Redesigning a minibinder for a Pseudomonadota inclusion body protein

The starting design is a 68-residue minibinder that lays four strands and a helix against an inclusion body protein from Pseudomonadota, possibly one domain of it.

Target sequence: MSYQATQQPFVRAVPQNAAIPNPQTQISIVIDTAFIVATAGNNINTGVYMMDDQLNSGSSGEGQLELSTVCPVGNLIGFTVYPLDQNSGDTVAITGFNVSQGNVFGNQGYPLQIKPNYWIGQATNAGNQTYQIQVKVTAGGLRPTDYYINWDPFITAR

Starting binder: VNYSDNKDYVIISYELLDVDINDRLIRILKIIRRHKKTGKYRVSYIYKSDEGDLEIIQYDVDSEEEAN

Co-folded model of the target and the binder:
Amino acid sequence: MSYQATQQPFVRAVPQNAAIPNPQTQISIVIDTAFIVATAGNNINTGVYMMDDQLNSGSSGEGQLELSTVCPVGNLIGFTVYPLDQNSGDTVAITGFNVSQGNVFGNQGYPLQIKPNYWIGQATNAGNQTYQIQVKVTAGGLRPTDYYINWDPFITAR
Amino acid sequence: VNYSDNKDYVIISYELLDVDINDRLIRILKIIRRHKKTGKYRVSYIYKSDEGDLEIIQYDVDSEEEAN
């Protein structure tokens, strides 16, 4: 899926959204960039750790790659990625989302970029959403190398 | 810190911990990795701060026993 459908690289032209406070549902993603580099991003089944702040809403799979987030309808959902080794020089960025089943994001379709490592969607409709999140890992050092990974978590809005 | 040296780890284990601090349940993810070349173990604790930011605390120890 391409995210180049709009204007200038990453900027939404909606100033009011830039003033929106932190999302009510926050999904944090920690990526073991050392593991990604060692495996060249192939066959990820570990090395990605997802957490949210919605356990009281029924979220499950905390700490796992297949996080299943449950959140109230209407919530903004924030997606933030972090490298596990903060001093490594590695960087991580979300490059896009691919939604497959469900209509939780409604007319928005999928989350929108605020920053490369911070995207926001809205749970407009109730229901179950399967989605693929796509991340670029840039290994630091004198010769930076990019690795592209993706995996398929879940959201239930209710 | 030599960033390239931090890339040669194998994952040993991870564990989700719930810690009660001042009537607040704090969820902490603990990850243990072993450096392939030095044999050192790196322990990472990941949690949400009171301000809502994600915090990552890391340190190295010489043995798996010390990492646990």
């Amino acid at each position: 899926m391409s995210y180049q459908a709009t204007q200038q690289p990453f900027v939404r032209a909606v100033p009011q959204n830039a003033a929106i406070p932190n999302p009510q549902t926050q999904i944090s993603i920690v990526i073991d960039t050392a593991f990604i580099v060692a495996t060249a991003g192939n066959n990820i089944n570990t090395g990605v750790y997802m957490m949210d702040d919605q356990l009281n809403s029924g979220s499950s799979g905390e700490g796992q790659l297949e996080l299943s987030t449950v959140c109230p309808v209407g919530n903004l959902i924030g997606f933030t990625v972090y490298p596990l080794d903060q001093n490594s020089g590695d960087t991580v960025a979300i490059t896009g989302f691919n939604v497959s089943q469900g209509n939780v994001f409604g007319n928005q379709g999928y989350p929108l970029q605020i920053k490369p490592n911070y995207w926001i969607g809205q749970a407009t409709n109730a229901g179950n959403q399967t989605y693929q999140i796509q991340v670029k890992v840039t290994a630091g050092g004198l010769r930076p190398t990019d690795y592209y990974i993706n995996w398929d978590p879940f959201i239930t809005a209710r | 810190v030599n960033y390239s040296d931090n890339k040669d780890y194998v994952i040993i284990s991870y564990e989700l911990l719930d810690v009660d601090i001042n009537d607040r349940l704090i969820r902490i993810l603990k990850i243990i990795r072993r450096h392939k070349k030095t044999g050192k173990y790196r322990v990472s604790y990941i949690y949400k701060s009171d301000e809502g930011d994600l915090e990552i605390i890391q340190y190295d120890v010489d043995s798996e026993e010390e990492a646990n």

Binder residues Leu29, Ile31, Ile46, Leu54 and Ile56 cover a hydrophobic patch formed by target Val30, Tyr49, Met51, Tyr82 and Leu84. Beside it, binder Lys7, Arg33 and Arg42 make salt bridges to an acidic rim of target Asp32, Asp85 and Asp90. Every structure and binding outcome here is computed; nothing is measured.

1. I26Q+I46M+D60E+N68Q decreases predicted affinity, so the starting design remains the current lead. Only position 46 steadily touches the target: methionine keeps target Val30 and Leu84 but loses Met51. Branched isoleucine may fit this patch better.

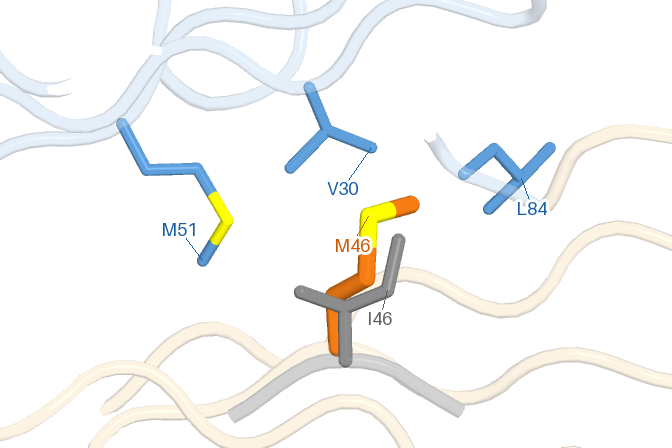
I46M beside target Val30, Met51 and Leu84, with the old side chain gray, the new one orange and target residues blue. Here and below, any dashes link polar atoms that lie close in one sampled model; the text counts only contacts that most of the models share.

2. I31L+K48M greatly increases predicted affinity, and both changes are kept. On strand 3, binder Lys48 only grazes target Gln26 and Ser28, whereas methionine packs against both, plus Met51 and Asp52. Binder Leu31 keeps target Tyr49 but loses Leu84, and binder Leu25 gains a backbone hydrogen bond to target Asn56. Methionine plausibly extends the hydrophobic core, although neither change is tested alone.

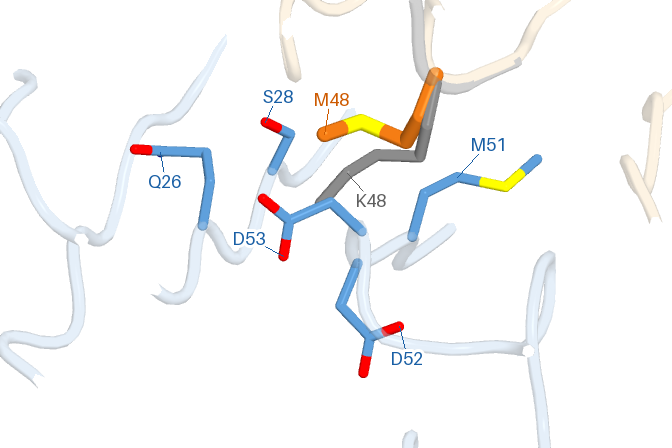
K48M near target Gln26, Ser28, Met51 and Asp52, with the old binder laid onto the new pose.

3. N6H+K7R+R24K+M48K is predicted to impair binding. Binder His6 and Arg7 gain polar bonds to target Asp90, and the restored Lys48 hydrogen-bonds to target Ser28. Returning a charge beside target Met51 may cost more than these bonds repay.

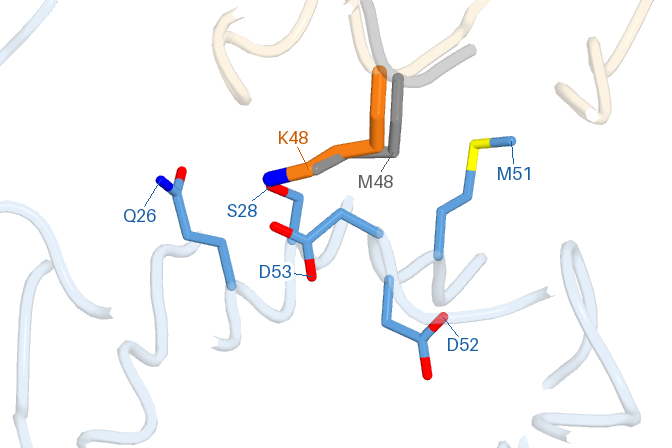
M48K among target Gln26, Ser28, Met51 and Asp53.

4. N6H+K7Y+Y14K+L29T increases predicted affinity and becomes the current lead. On the binder helix, His6 and Tyr7 both gain packing against target Ala34 and hydrogen bonds to Asp90. Binder Lys14 preserves the tyrosine's contacts, while Thr29 largely withdraws from target Tyr49. A better-seated helix is a likely explanation.

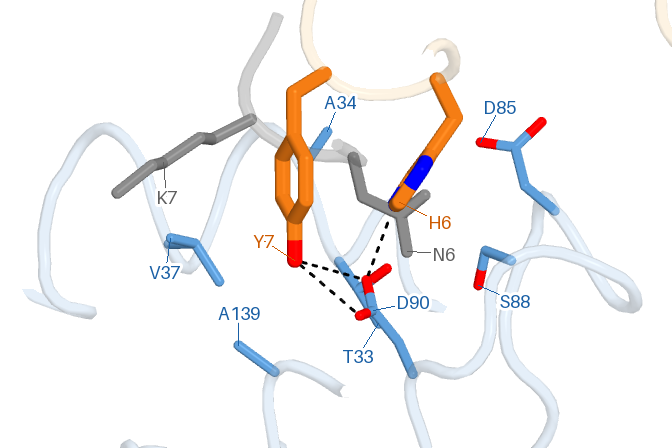
K7Y and N6H near target Ala34, Val37, Ser88 and Asp90.

5. With D5N+H6Y+I46S+I56Y, predicted affinity decreases sharply, and no reliable pose emerges. Small, polar serine probably cannot replace binder Ile46 against target Val30, Met51 and Leu84, though the bulky new tyrosines could also interfere.

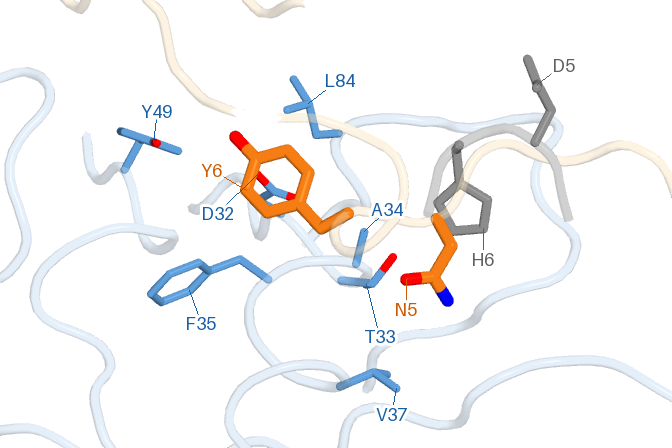
H6Y and D5N laid onto the earlier design's pose, with target Asp32, Ala34 and Phe35.

6. V1Q+Y7R+K40R+D53E leaves predicted affinity about the same and is not adopted. Binder Arg7 keeps target Val37, loses Ala34 and replaces the hydrogen bond to Asp90 with a salt bridge, apparently an even trade. The other positions make little or no contact.

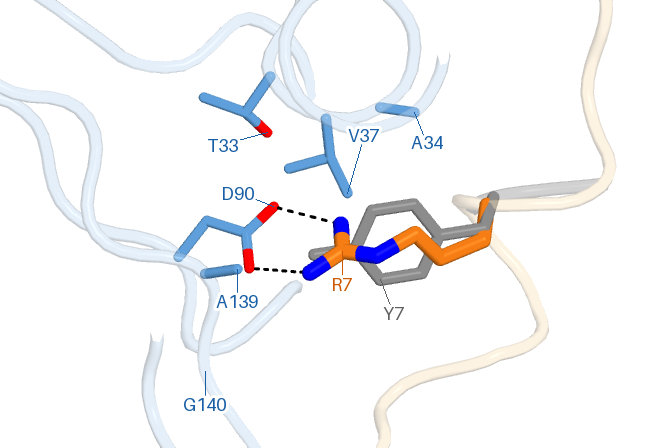
Y7R beside target Ala34, Val37 and Asp90.

7. S4D+L25E+D53K makes little difference to predicted binding, and the current lead stands. Although the pose shifts, binder Glu25 still rests on target Leu55 and bonds to Asn56. That bond uses the binder's backbone, which may explain the tolerance.

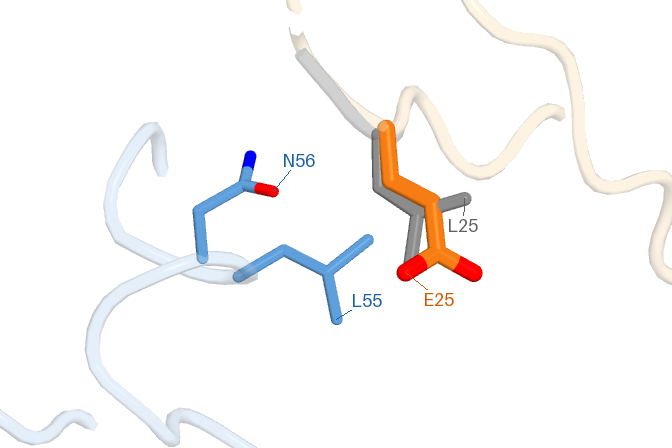
L25E beside target Leu55 and Asn56.

8. R24K+I46R is predicted to impair binding severely. No dependable pose results. The first change is conservative and peripheral, but the second puts a long, charged side chain where isoleucine meets target Val30, Met51 and Leu84. Burying that charge is the likelier problem.

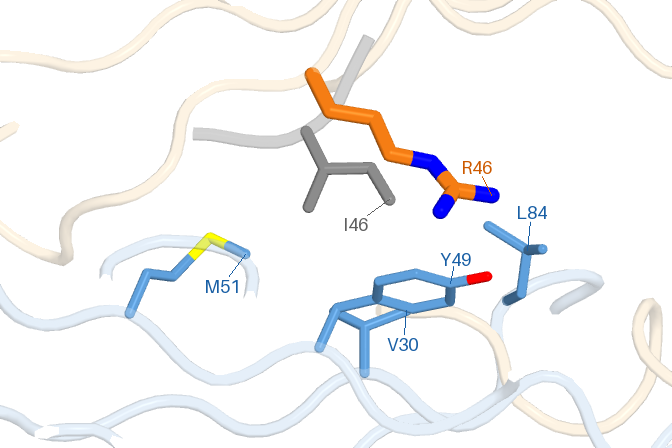
I46R laid onto the earlier design's pose, with target Val30, Tyr49, Met51 and Leu84.

9. N2A+L31R+I56Q lowers predicted affinity. Binder Arg31 gains a salt bridge to target Asp32 and hydrogen bonds to Thr46 and Tyr49, but leaves Leu84. Binder Gln56 trades packing on target Val30 for hydrogen bonds to Leu84 and Gln86. Polar groups must shed water to form such bonds, so they may compensate poorly for lost hydrophobic contact.

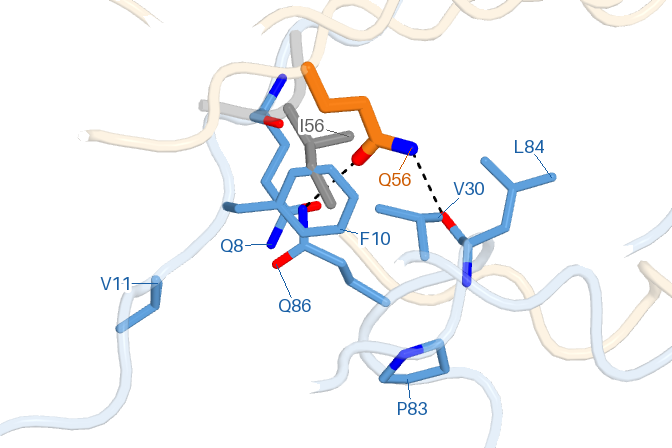
I56Q near target Val30, Leu84 and Gln86.

10. For H6L+R27V+T29N+L54V, predicted affinity decreases. On strand 4, the shorter Val54 retains target Tyr82 but loses Ser28, Val30 and Met51. Binder Leu6 cannot hydrogen-bond to target Asp90, and binder Val27 loses target Leu55. Any of these losses could contribute.

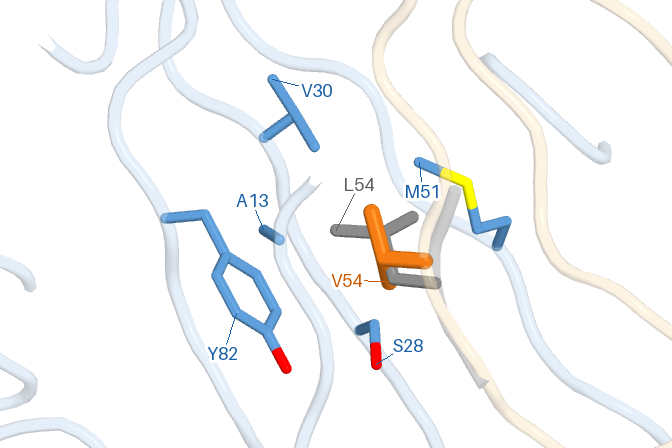
L54V among target Ser28, Val30, Met51 and Tyr82.

11. N2V+Y7R+M48D+E55Q brings a large decrease in predicted affinity. Binder Asp48 gives up methionine's packing and sits close to the like charge of target Asp53. Since Y7R appears tolerated in round 6 and the other positions scarcely touch the target, position 48 is the probable cause.

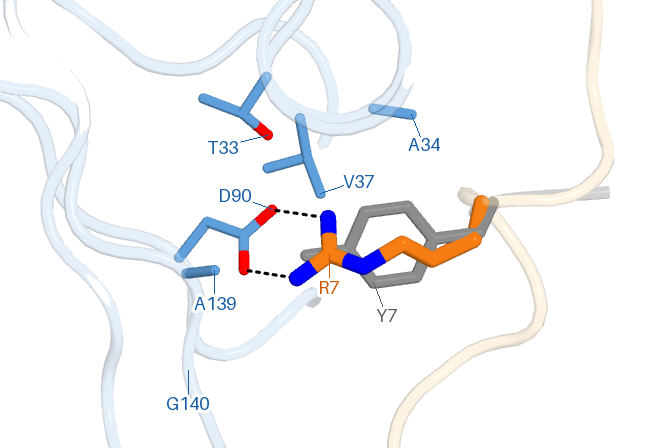
Y7R near target Ala34, Val37 and Asp90.

12. V1Q+Y9W+I11P is predicted to improve binding, and all three changes carry forward. On strand 1, Ile11 only brushes the target, whereas proline's compact ring settles against target Phe35 and Thr46. Binder Gln1 and Trp9 make light contact, and Tyr3 now lies against target Gly140 and Gly141. The benefit may come from this broader packing.

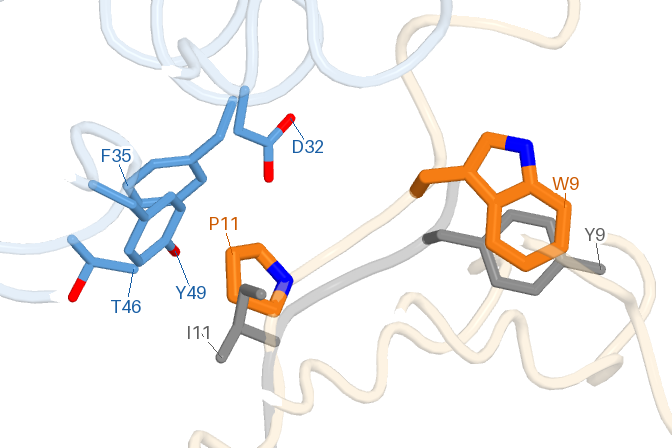
I11P and Y9W with target Asp32, Phe35, Thr46 and Tyr49.

13. R33E+D53G+E55L decreases predicted affinity. On strand 2, Arg33 bridges target Asp32 and Asp85 and leans on Leu84. Glutamate loses these contacts and brings a negative charge near Asp32, probably turning attraction into repulsion.

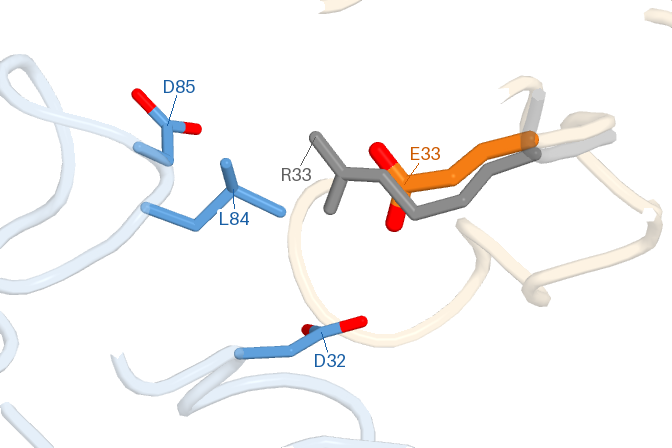
R33E beside target Asp32, Leu84 and Asp85.

14. With W9L+P11T+R27S+M48H, predicted affinity falls steeply. The pose shifts, binder Thr11 loses target Phe35 and Thr46, and binder Ser27 loses target Leu55. Binder His48 hydrogen-bonds to target Ser28 but leaves Asp52. Several packing losses may add up.

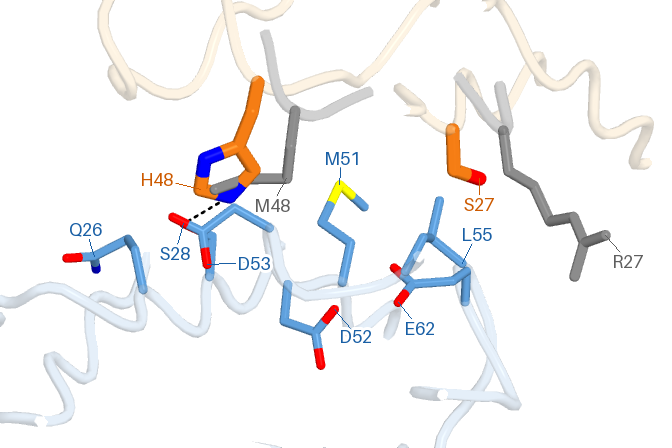
M48H and R27S with target Ser28, Met51, Leu55 and Glu62.

15. N2S+R24K+L25K leaves predicted affinity essentially unchanged and is not kept. Like leucine and glutamate, lysine at binder position 25 contacts target Leu55 and preserves the backbone bond to Asn56, suggesting that charge matters little here.

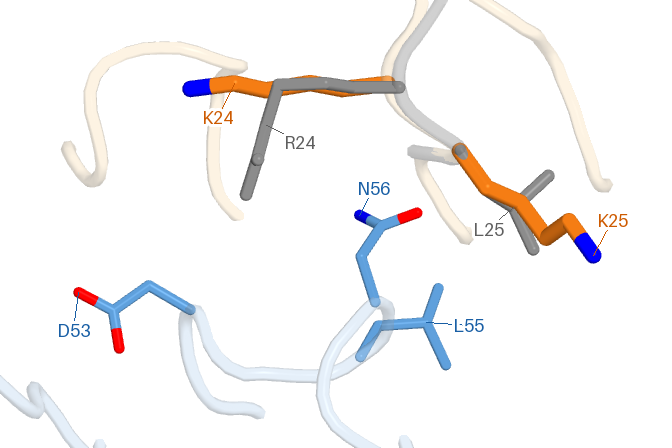
L25K and R24K near target Asp53, Leu55 and Asn56.

16. R42A+M48R+G52S+Q58N is predicted to impair binding. Target Asp85 loses its salt bridge from binder Arg42 and its hydrogen bond from binder Gln58. In a shifted pose, binder Arg48 bonds to target Ser28 but no longer covers Met51. Both rim and core may suffer.

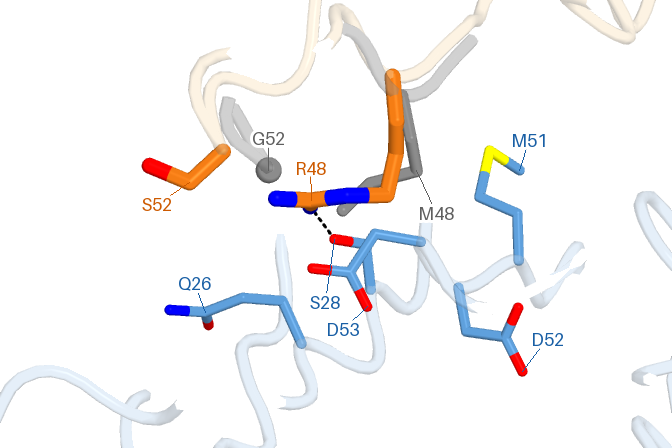
M48R and G52S near target Gln26, Ser28, Met51 and Asp53.

17. H6Y+Y7R+M48F+D53E reduces predicted affinity. Binder Tyr6 bonds to target Asn87 instead of Asp90. Binder Phe48 keeps methionine's partners, but the pose shifts, and binder Ile46 and Leu54 lose target Leu84 and Val30, respectively. A rigid ring may unsettle neighboring packing.

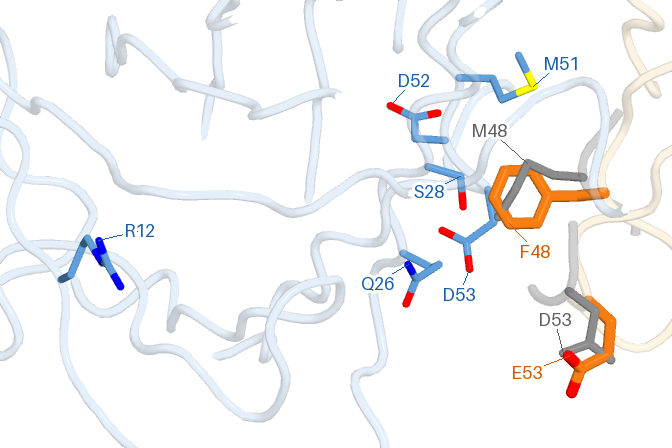
M48F and D53E with target Gln26, Ser28, Met51 and Asp52.

18. After P11I+I26L+T29F, predicted affinity decreases. Binder Ile11 retains proline's contacts, and Phe29 gains packing against target Tyr49, Met51 and Gly63. However, the pose moves, and hydrogen bonds to target Gly63 and Asn56 disappear. The larger side chain may displace its neighbors.

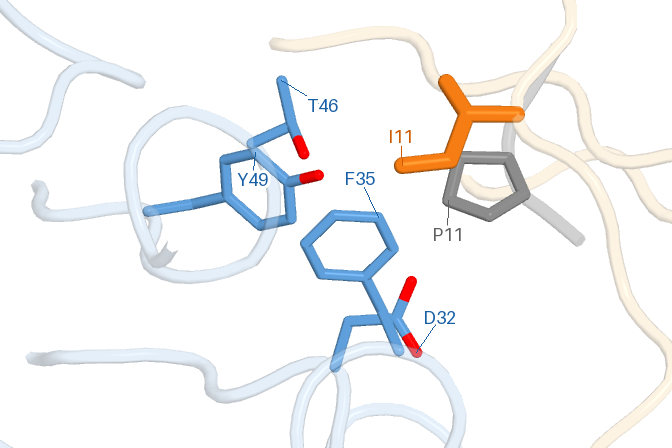
P11I beside target Phe35 and Thr46.

The best design overall comes from round 12. It carries V1Q+N6H+K7Y+Y9W+I11P+Y14K+L29T+I31L+K48M, with a confidently modelled interface and far higher predicted affinity than the start.

Final binder: QNYSDHYDWVPISKELLDVDINDRLIRITKLIRRHKKTGKYRVSYIYMSDEGDLEIIQYDVDSEEEAN

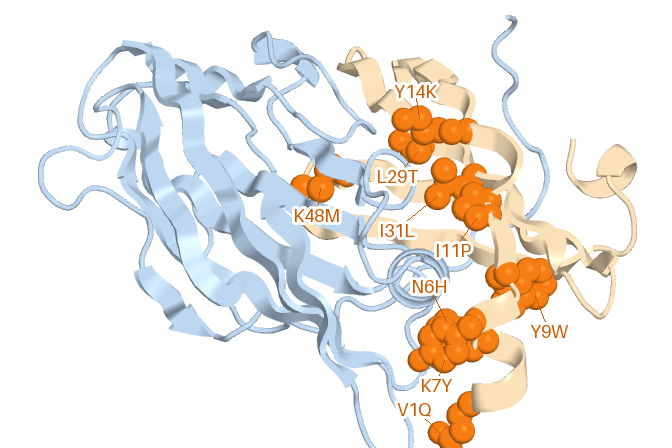
The final complex, with the target pale blue, the binder pale orange and side chains that differ from the start as orange spheres.

Because changes always come in groups, the preferences at individual positions are inferences. The predictions favor a nonpolar core of binder Leu31, Ile46, Met48, Leu54 and Ile56 over target Val30, Tyr49, Met51, Tyr82 and Leu84. Flexible, uncharged methionine appears best suited to position 48, where variants bearing lysine, arginine, aspartate, histidine or phenylalanine all fare worse.

At the rim, they favor binder Arg33, Arg42 and Gln58 facing target Asp85, with Arg33 also reaching target Asp32. Binder positions 6 and 7 suit side chains that both pack and donate hydrogen bonds to target Asp90. Binder Pro11 fits against target Phe35, and the long binder Arg27 spans target Leu55 and Glu62, while position 25 tolerates either charge.

The predictions disfavor polar or charged replacements in the core, especially at binder position 46, and acidic residues at 33 or 48 beside target aspartates. More tentatively, they argue against shortening position 54 or placing a bulky ring at 29.